# Designing a minibinder against a Deinococcus DUF6194 protein

The target was a DUF6194 domain-containing protein from Deinococcus, possibly a single domain of it. Its site combined two loops rich in methionine and aromatic residues with a hydrophobic strand surface and a helix bearing an arginine.

Target sequence: MNEEELLSTLFALFPHAVKVTSGGTTFWFAAGDRRQMMPFLTLVTDDEHDAASNLGRPGVYRLNVGLSADEYRGRFGPPPPALGDGQTAVPGHDPAALDVLMPHPVYSALYWACVLSPSPATLARLTPLLLAAYDRASRRVRSGT

Starting minibinder, 63 residues: MLKEVFEIYQGVDKEGQEFVKEVADDPYEVLDKFENGELNEAQRKIVEKVVKHSEEFRKANSQ

A model of the two together, with the target as the first chain:
């Protein structure tokens, strides 16, 4: 799906989430998240900060989501310990592949995953995972004013 | 923010890395521990850096 269709779908899923765009990255935070310490979802449209996914291709973007440790391990196994030397590829995954959920090429150690330019069918299958990420972020925003 | 948290992760020892994973997973639970004096000195320094980056992010993108 194109970027406009994705953003429209995400707004329907998270109408109260706070969206912040900085450079080529859009960040989603739970409603009431006054400190904005960690987003639950991001969208990257260029290679400014990492080039692992070759986002220079027309119409290609990377949607990134924070998973729980259990969700990540259940889908991908433990993140490989050898990612720290500036290399981003997780063995068995092509970080430039479209329409497939995979470990985040840089932040897998923090249990982040991504999908490049998902089809409507792929996004629909991933919706429970996106809603779970928002739910976790929303529960955590319990600190008082 | 994820970039800054990952940079902290890369710059700490194994014990600190496990704590950074806790920060990434549930930053508000960690912040509660910070405010209640439940963190050791190394953990407090990590939280202070994350809070500082959060403040800088909000200031740069506010209003």
């Amino acid at each position: 799906m194109n970027e406009e269709e994705l953003l429209s779908t995400l707004f329907a899923l998270f109408p109260h989430a706070v969206k912040v765009t900085s450079g080529g990255t859009t960040f989603w935070f739970a409603a009431g998240d006054r400190r904005q310490m960690m987003p639950f979802l991001t969208l990257v449209t260029d290679d400014e900060h990492d080039a692992a996914s070759n986002l220079g291709r027309p119409g290609v973007y990377r949607l990134n989501v924070g998973l729980s440790a259990d969700e990540y391990r259940g889908r991908f196994g433990p993140p490989p310990p050898a990612l720290g030397d500036g290399q981003t590829a997780v063995p068995g995954h092509d970080p430039a592949a479209l329409d497939v959920l995979m470990p985040h090429p840089v932040y897998s150690a923090l249990y982040w995953a991504c999908v490049l330019s998902p089809s409507p069918a792929t996004l629909a299958r991933l919706t429970p995972l996106l809603l779970a990420a928002y739910d976790r972020a929303s529960r955590r925003v319990r600190s008082g004013t | 923010m994820l970039k800054e948290v990952f940079e902290i992760y890369q710059g700490v020892d194994k014990e600190g890395q496990e704590f950074v994973k806790e920060v990434a997973d549930d930053p508000y639970e960690v912040l509660d521990k910070f405010e209640n004096g439940e963190l050791n000195e190394a953990q407090r320094k990590i939280v202070e850096k994350v809070v500082k980056h959060s403040e800088e992010f909000r200031k740069a993108n506010s209003q």

All structures and outcomes here were computed, and none was measured. Each round introduced mutations into the template, meaning the best binder up to that point.

## Round 1: positions 57 and 58

Modeling suggested that, with leucine in place of Phe57 and lysine in place of Arg58, the binder lost much of its affinity. In helix 4, Phe57 had rested against target Val20, Phe27, Phe29 and Gln36, while Arg58 hydrogen-bonded to the target backbone at Arg34 and Arg35. The variant had no reliable placement, perhaps because leucine covered the aromatic patch poorly.

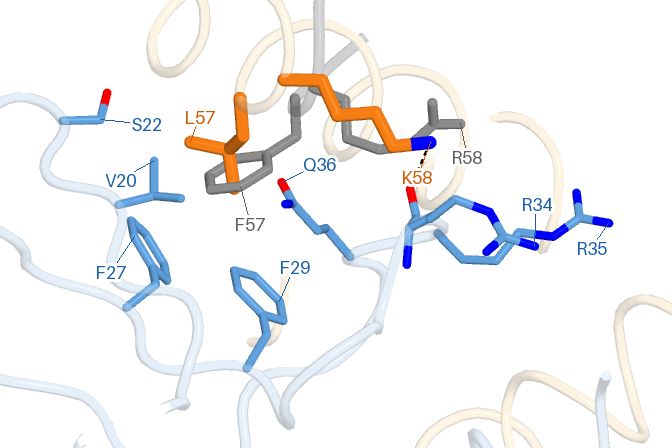
Leucine in place of Phe57 and lysine in place of Arg58, with old side chains gray, new ones orange, and target residues such as Phe27, Phe29 and Arg35 blue. In every panel, a dashed line is a polar contact in that particular model; the text goes by what most predictions agree on, which may be fewer bonds.

## Round 2: positions 27 and 54

Owing to glycine in place of Pro27 and alanine in place of Ser54, the predicted complex weakened sharply. Both original residues had touched target Met37, and Ser54 had hydrogen-bonded to the target's Arg35 backbone. No dependable binding mode emerged. Glycine may have removed packing surface and loosened the start of helix 3.

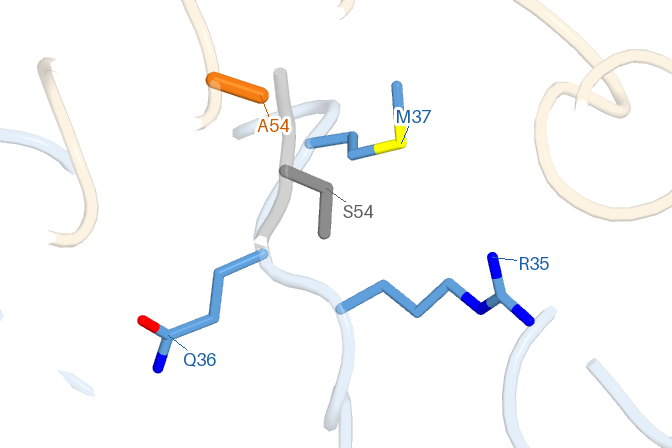
Alanine in place of Ser54, near target Arg35, Gln36 and Met37.

## Round 3: positions 21 and 58

With valine in place of Lys21 and isoleucine in place of Arg58, the complex was expected to form far less readily. Lys21, in helix 2, had only grazed target Ala109, Leu110 and Tyr111. The variant's position was uncertain, but both new residues were β-branched, a shape that helices accommodate poorly.

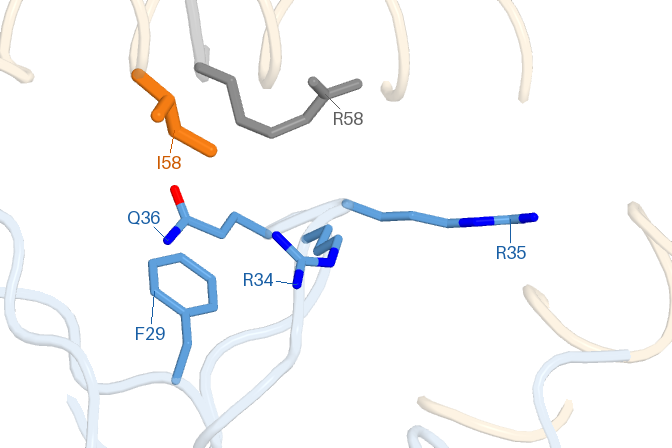
Isoleucine in place of Arg58, near target Arg34, Arg35 and Gln36.

## Round 4: positions 21 and 27

Once methionine was put in place of both Lys21 and Pro27, the modeled interaction was severely undermined. Proline's compact ring had sat against target Met37 and Met38. A longer side chain may have crowded that loop, though there was no trustworthy structure to confirm it.

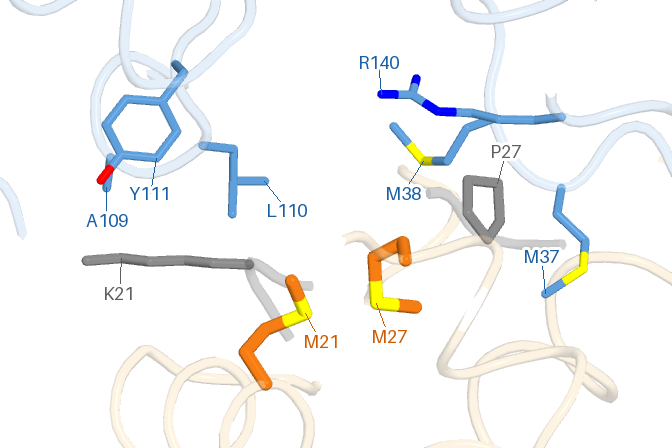
Methionine in place of Lys21 and Pro27, overlaid on the template's pose near target Met37, Met38 and Tyr111.

## Round 5: positions 35 and 57

With histidine in place of Glu35 and tyrosine in place of Phe57, the binder was predicted to grip far more loosely than the template, and it found no clear placement. Glu35, in helix 3, had formed a salt bridge with target Arg35. Losing that charge, or pressing a tyrosine hydroxyl into the hydrophobic strand patch, could have been responsible.

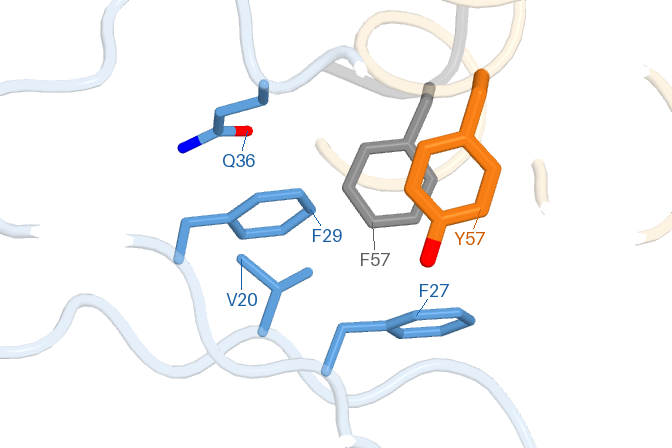
Tyrosine in place of Phe57, near target Val20, Phe27 and Phe29.

## Round 6: positions 25, 57 and 58

The bottom line on glutamine in place of Asp25, valine in place of Phe57 and tryptophan in place of Arg58 was poorer predicted binding. Val57 made no lasting contact, and Trp58 kept only the packing against target Gln36. Gln25 lost the salt bridge to target Arg140 but retained the backbone hydrogen bond. Its new bonds to the target backbone at Leu67 and Ala69 may have softened the loss.

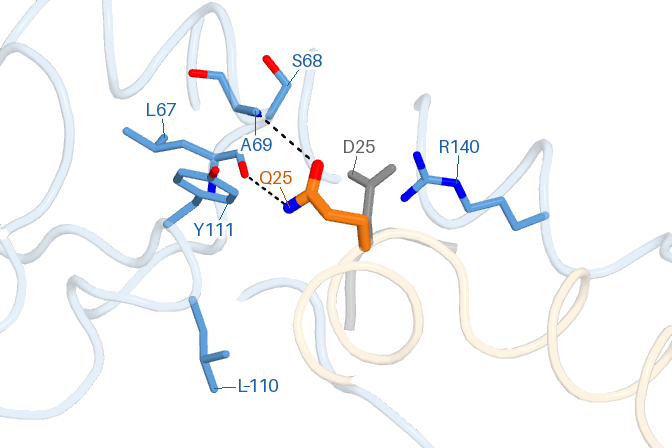
Glutamine in place of Asp25, near target Leu67, Ala69 and Arg140.

## Round 7: positions 54 and 57

Modeling suggested that, with tyrosine in place of Ser54 and leucine in place of Phe57, affinity fell steeply. No convincing complex was obtained. Tyrosine was probably too large for serine's spot beside target Met37, and the aromatic ring at position 57 was gone as well.

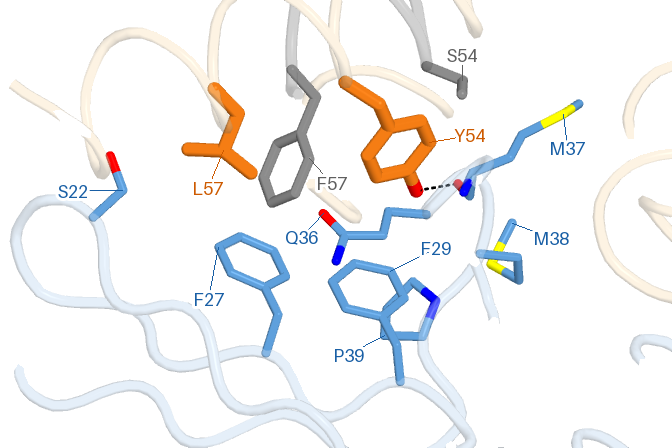
Tyrosine in place of Ser54 and leucine in place of Phe57, near target Phe27, Phe29 and Met37.

## Round 8: positions 10 and 24

Owing to methionine in place of Gln10 and aspartate in place of Ala24, the computed complex weakened greatly and had no well-defined arrangement. Gln10 had merely brushed target Gly84, whereas Ala24, in helix 2, had lain against target Leu110. Burying a charge beside that leucine was a plausible cause.

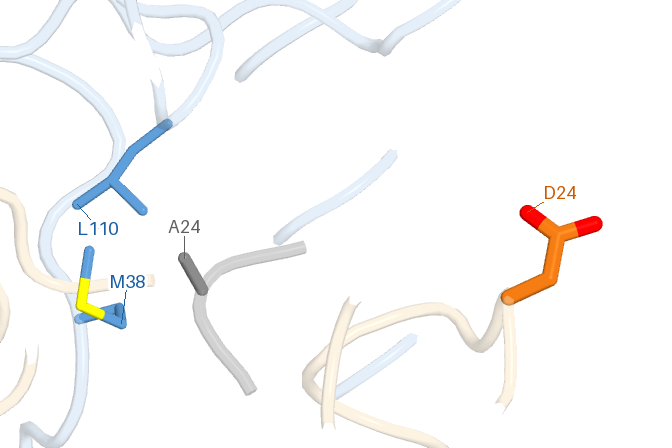
Aspartate in place of Ala24, overlaid on the template's pose near target Met38 and Leu110.

## Round 9: positions 5 and 58

With isoleucine in place of Val5 and leucine in place of Arg58, the complex was expected to form more readily. Ile5, in helix 1, lightly touched target Met37 as well as Met38 and Leu110. Leu58 gave up arginine's hydrogen bonds but still leaned on target Arg35 and Gln36, suggesting that packing sufficed there. Binder Tyr28 gained a bond to the target's Arg34 backbone and contact with Met37. Both mutations entered the template.

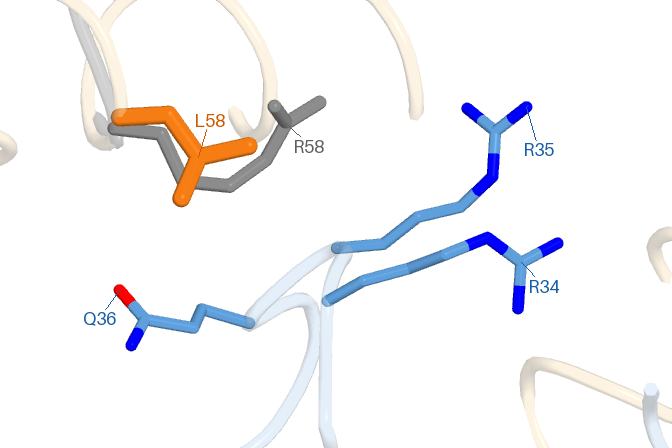
Leucine in place of Arg58, near target Arg34, Arg35 and Gln36.

## Round 10: positions 6, 17 and 23

Once arginine was put in place of Phe6, tyrosine in place of Gln17 and alanine in place of Val23, the predicted interaction was badly undermined. Phe6 had nestled among target Val106, Tyr107 and Leu110, while the other two hardly reached the target. The variant could not be placed reliably, probably because a charge suited that hydrophobic patch poorly.

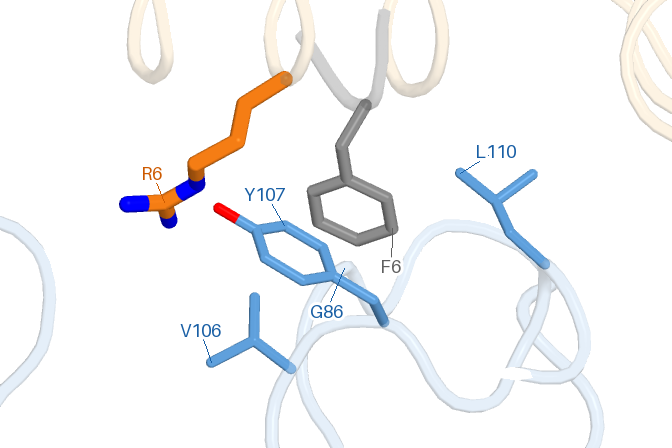
Arginine in place of Phe6, overlaid on the template's pose near target Val106, Tyr107 and Leu110.

## Round 11: positions 17, 28 and 32

With leucine in place of Gln17, isoleucine in place of Tyr28 and glycine in place of Asp32, the modeled grip was much looser than the template's, and the geometry was unresolved. Tyr28 had hydrogen-bonded to target Asp33 and the backbone of Arg34 and Arg35, while contacting Met37 and Val141. Isoleucine's side chain could not supply such bonds, and glycine may also have destabilized helix 3.

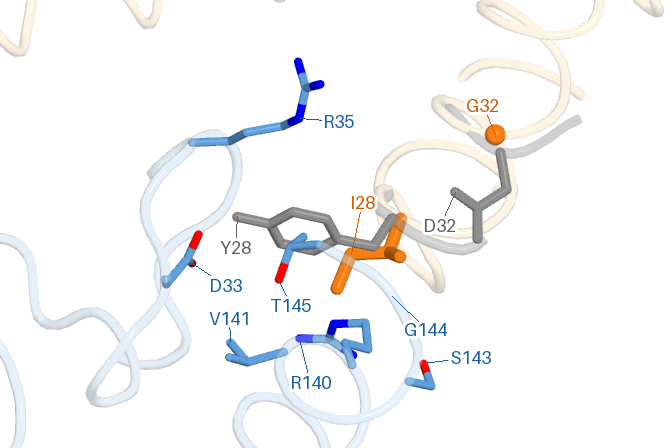
Isoleucine in place of Tyr28 and glycine in place of Asp32, near target Asp33, Arg35 and Val141.

## Round 12: positions 10, 24 and 54

The bottom line on serine in place of Gln10, valine in place of Ala24 and tryptophan in place of Ser54 was far poorer predicted binding. Ser10 stayed off the target, Val24 added contact with target Leu110, and Trp54 kept the bond to target Arg35. However, binder Tyr28 lost its bonds to the target backbone, and binder Val50 left target Met37. The extra bulk may have shifted the binder along this loop.

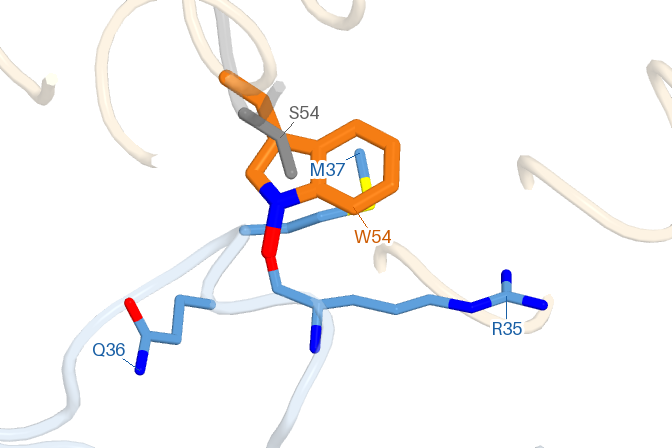
Tryptophan in place of Ser54, near target Arg35, Gln36 and Met37.

## Round 13: positions 2, 25 and 35

Modeling suggested that, with asparagine in place of both Leu2 and Asp25 and tyrosine in place of Glu35, the binder lost a great deal of affinity. No credible pose remained. Leu2 had been tucked against target Met38, Tyr107 and Trp112, probably a poor setting for a polar amide. The other mutations removed negative charges near target Arg140 and Arg35.

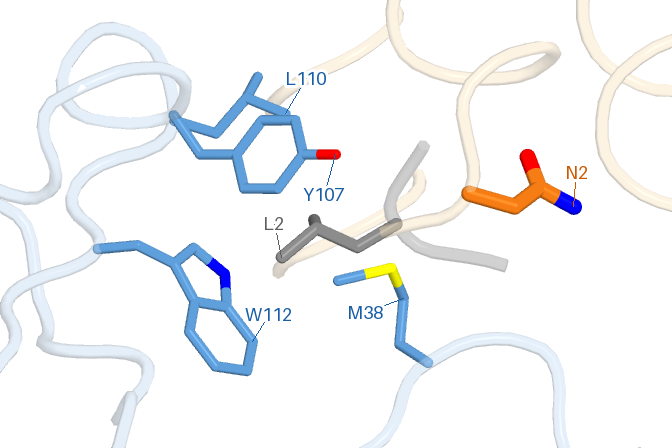
Asparagine in place of Leu2, overlaid on the template's pose near target Met38, Tyr107 and Trp112.

## Round 14: positions 10 and 30

Owing to leucine in place of Gln10 and alanine in place of Val30, the predicted complex strengthened. Where glutamine had made no stable contact, Leu10 skimmed target Ala82, Leu83 and Gly86, perhaps extending the hydrophobic face of helix 1. Position 30 stayed clear of the target, although neighboring Glu29 gained a salt bridge with target Arg142. Both mutations were carried forward.

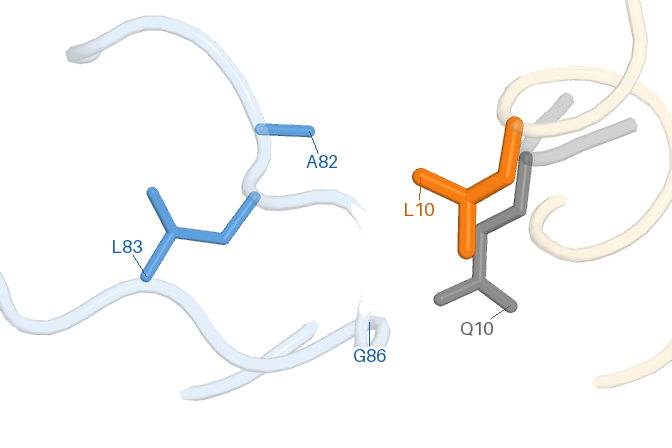
Leucine in place of Gln10, near target Ala82, Leu83 and Gly86.

## Round 15: positions 51 and 54

With isoleucine in place of Val51 and alanine in place of Ser54, the complex was expected to form about as readily, and the template was kept. Position 51 still only grazed target Arg35. Ala54 lost serine's hydrogen bond but stayed against target Met37, so small size seemed to matter more than the hydroxyl. This pointed to Gly27 as the problem in round 2, albeit on a different template.

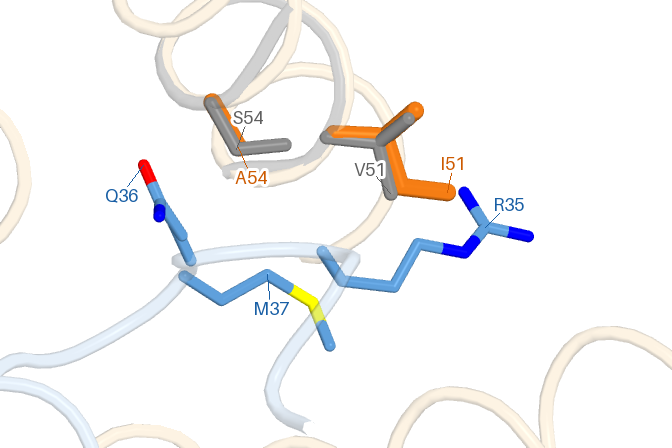
Isoleucine in place of Val51 and alanine in place of Ser54, near target Arg35 and Met37.

## Round 16: positions 3 and 58

Once phenylalanine was put in place of Lys3 and lysine in place of Leu58, the modeled interaction was roughly preserved, and neither mutation was adopted. Position 3 kept its backbone hydrogen bond to target Tyr107. Lys58 lay along target Arg35 and Gln36 and bonded to the Arg34 backbone. Tolerance of lysine here made Leu57 the likelier cause of the loss in round 1.

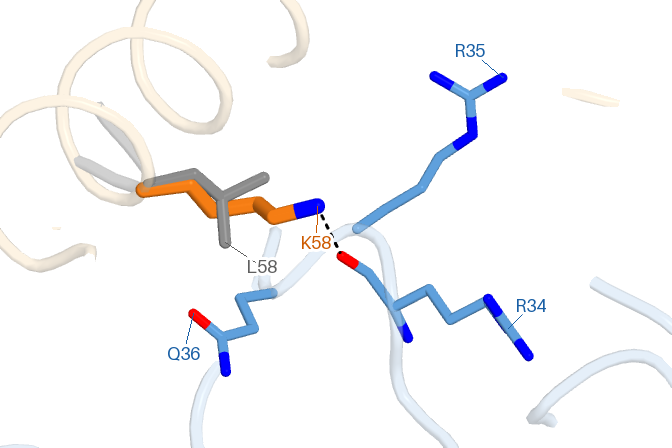
Lysine in place of Leu58, near target Arg34, Arg35 and Gln36.

## Round 17: positions 2, 36 and 62

With valine in place of Leu2, lysine in place of Asn36 and glycine in place of Ser62, the binder was predicted to grip more tightly than the template. Val2 retained target Met38, Tyr107 and Trp112 and added Pro39. Binder positions 36 and 62 had no persistent contact before or after, so a closer fit at position 2 was plausible but unproven. All three mutations joined the template.

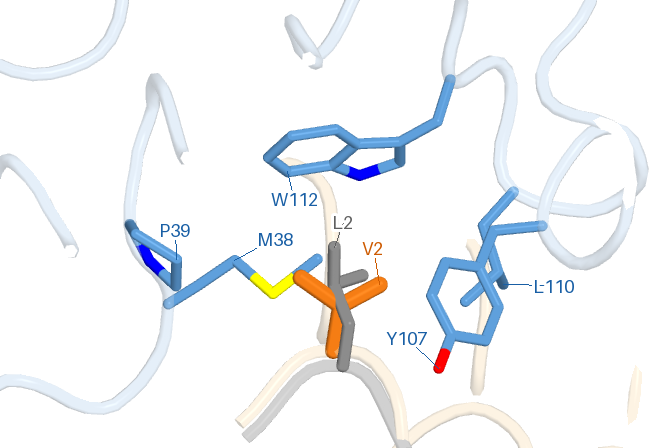
Valine in place of Leu2, near target Met38, Pro39, Tyr107 and Trp112.

## Round 18: positions 25 and 54

The bottom line on glutamate in place of Asp25 and arginine in place of Ser54 was much poorer computed binding. Despite its charge, Glu25 lost the salt bridge to target Arg140. Arg54 spread across target Arg35, Gln36 and Met37 without serine's hydrogen bond. Binder Tyr28 lost its bonds to the target backbone, as in round 12, again suggesting crowding at position 54.

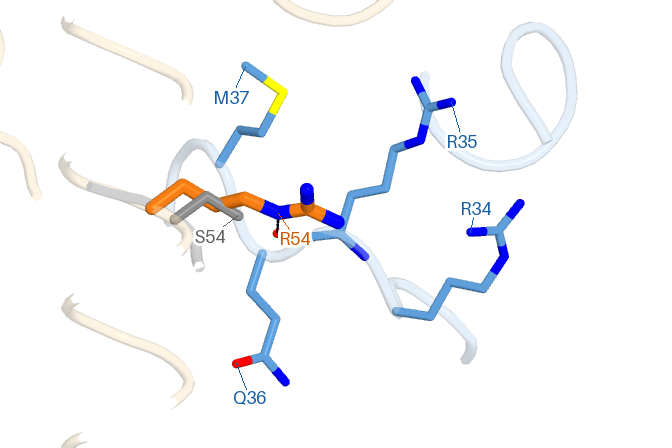
Arginine in place of Ser54, near target Arg35, Gln36 and Met37.

## The best design and what the target favored

The round 17 design was the best, with far better predicted binding than the start. It carried the new residues Val2, Ile5, Leu10, Ala30, Lys36, Leu58 and Gly62.

Final sequence: MVKEIFEIYLGVDKEGQEFVKEVADDPYEALDKFEKGELNEAQRKIVEKVVKHSEEFLKANGQ

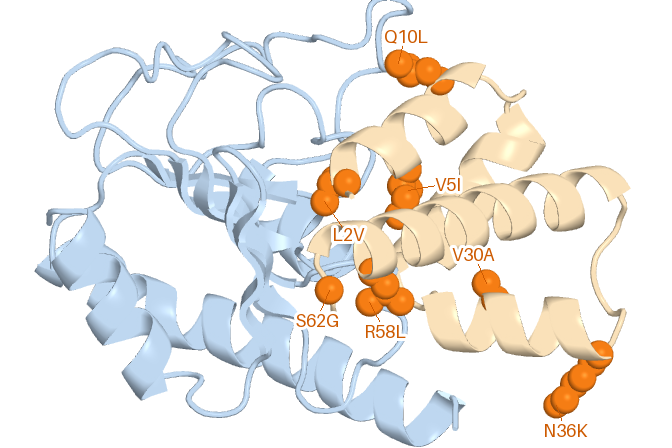
The final complex, with the target pale blue, the binder pale orange and side chains that differ from the start as orange spheres.

Because mutations always came in groups, preferences at single positions remained inferences. The predictions favored a hydrophobic face on helix 1, with Val2 and Phe6 against target Tyr107 and its neighbors, supported by Ile5, Tyr9 and Leu10. In the middle of the binder, they favored Asp25 and Asp26 paired with target Arg140, compact Pro27 on target Met37, and Tyr28 hydrogen-bonded into the loop at target Asp33. In helix 4, they favored serine or alanine at 54, phenylalanine at 57 over the strand patch, and leucine or lysine at 58.

The designs that fared worse in prediction put polar or charged groups at hydrophobic positions 2, 6 or 24, added bulk at 54, or replaced Asp25, Pro27, Tyr28 or Phe57.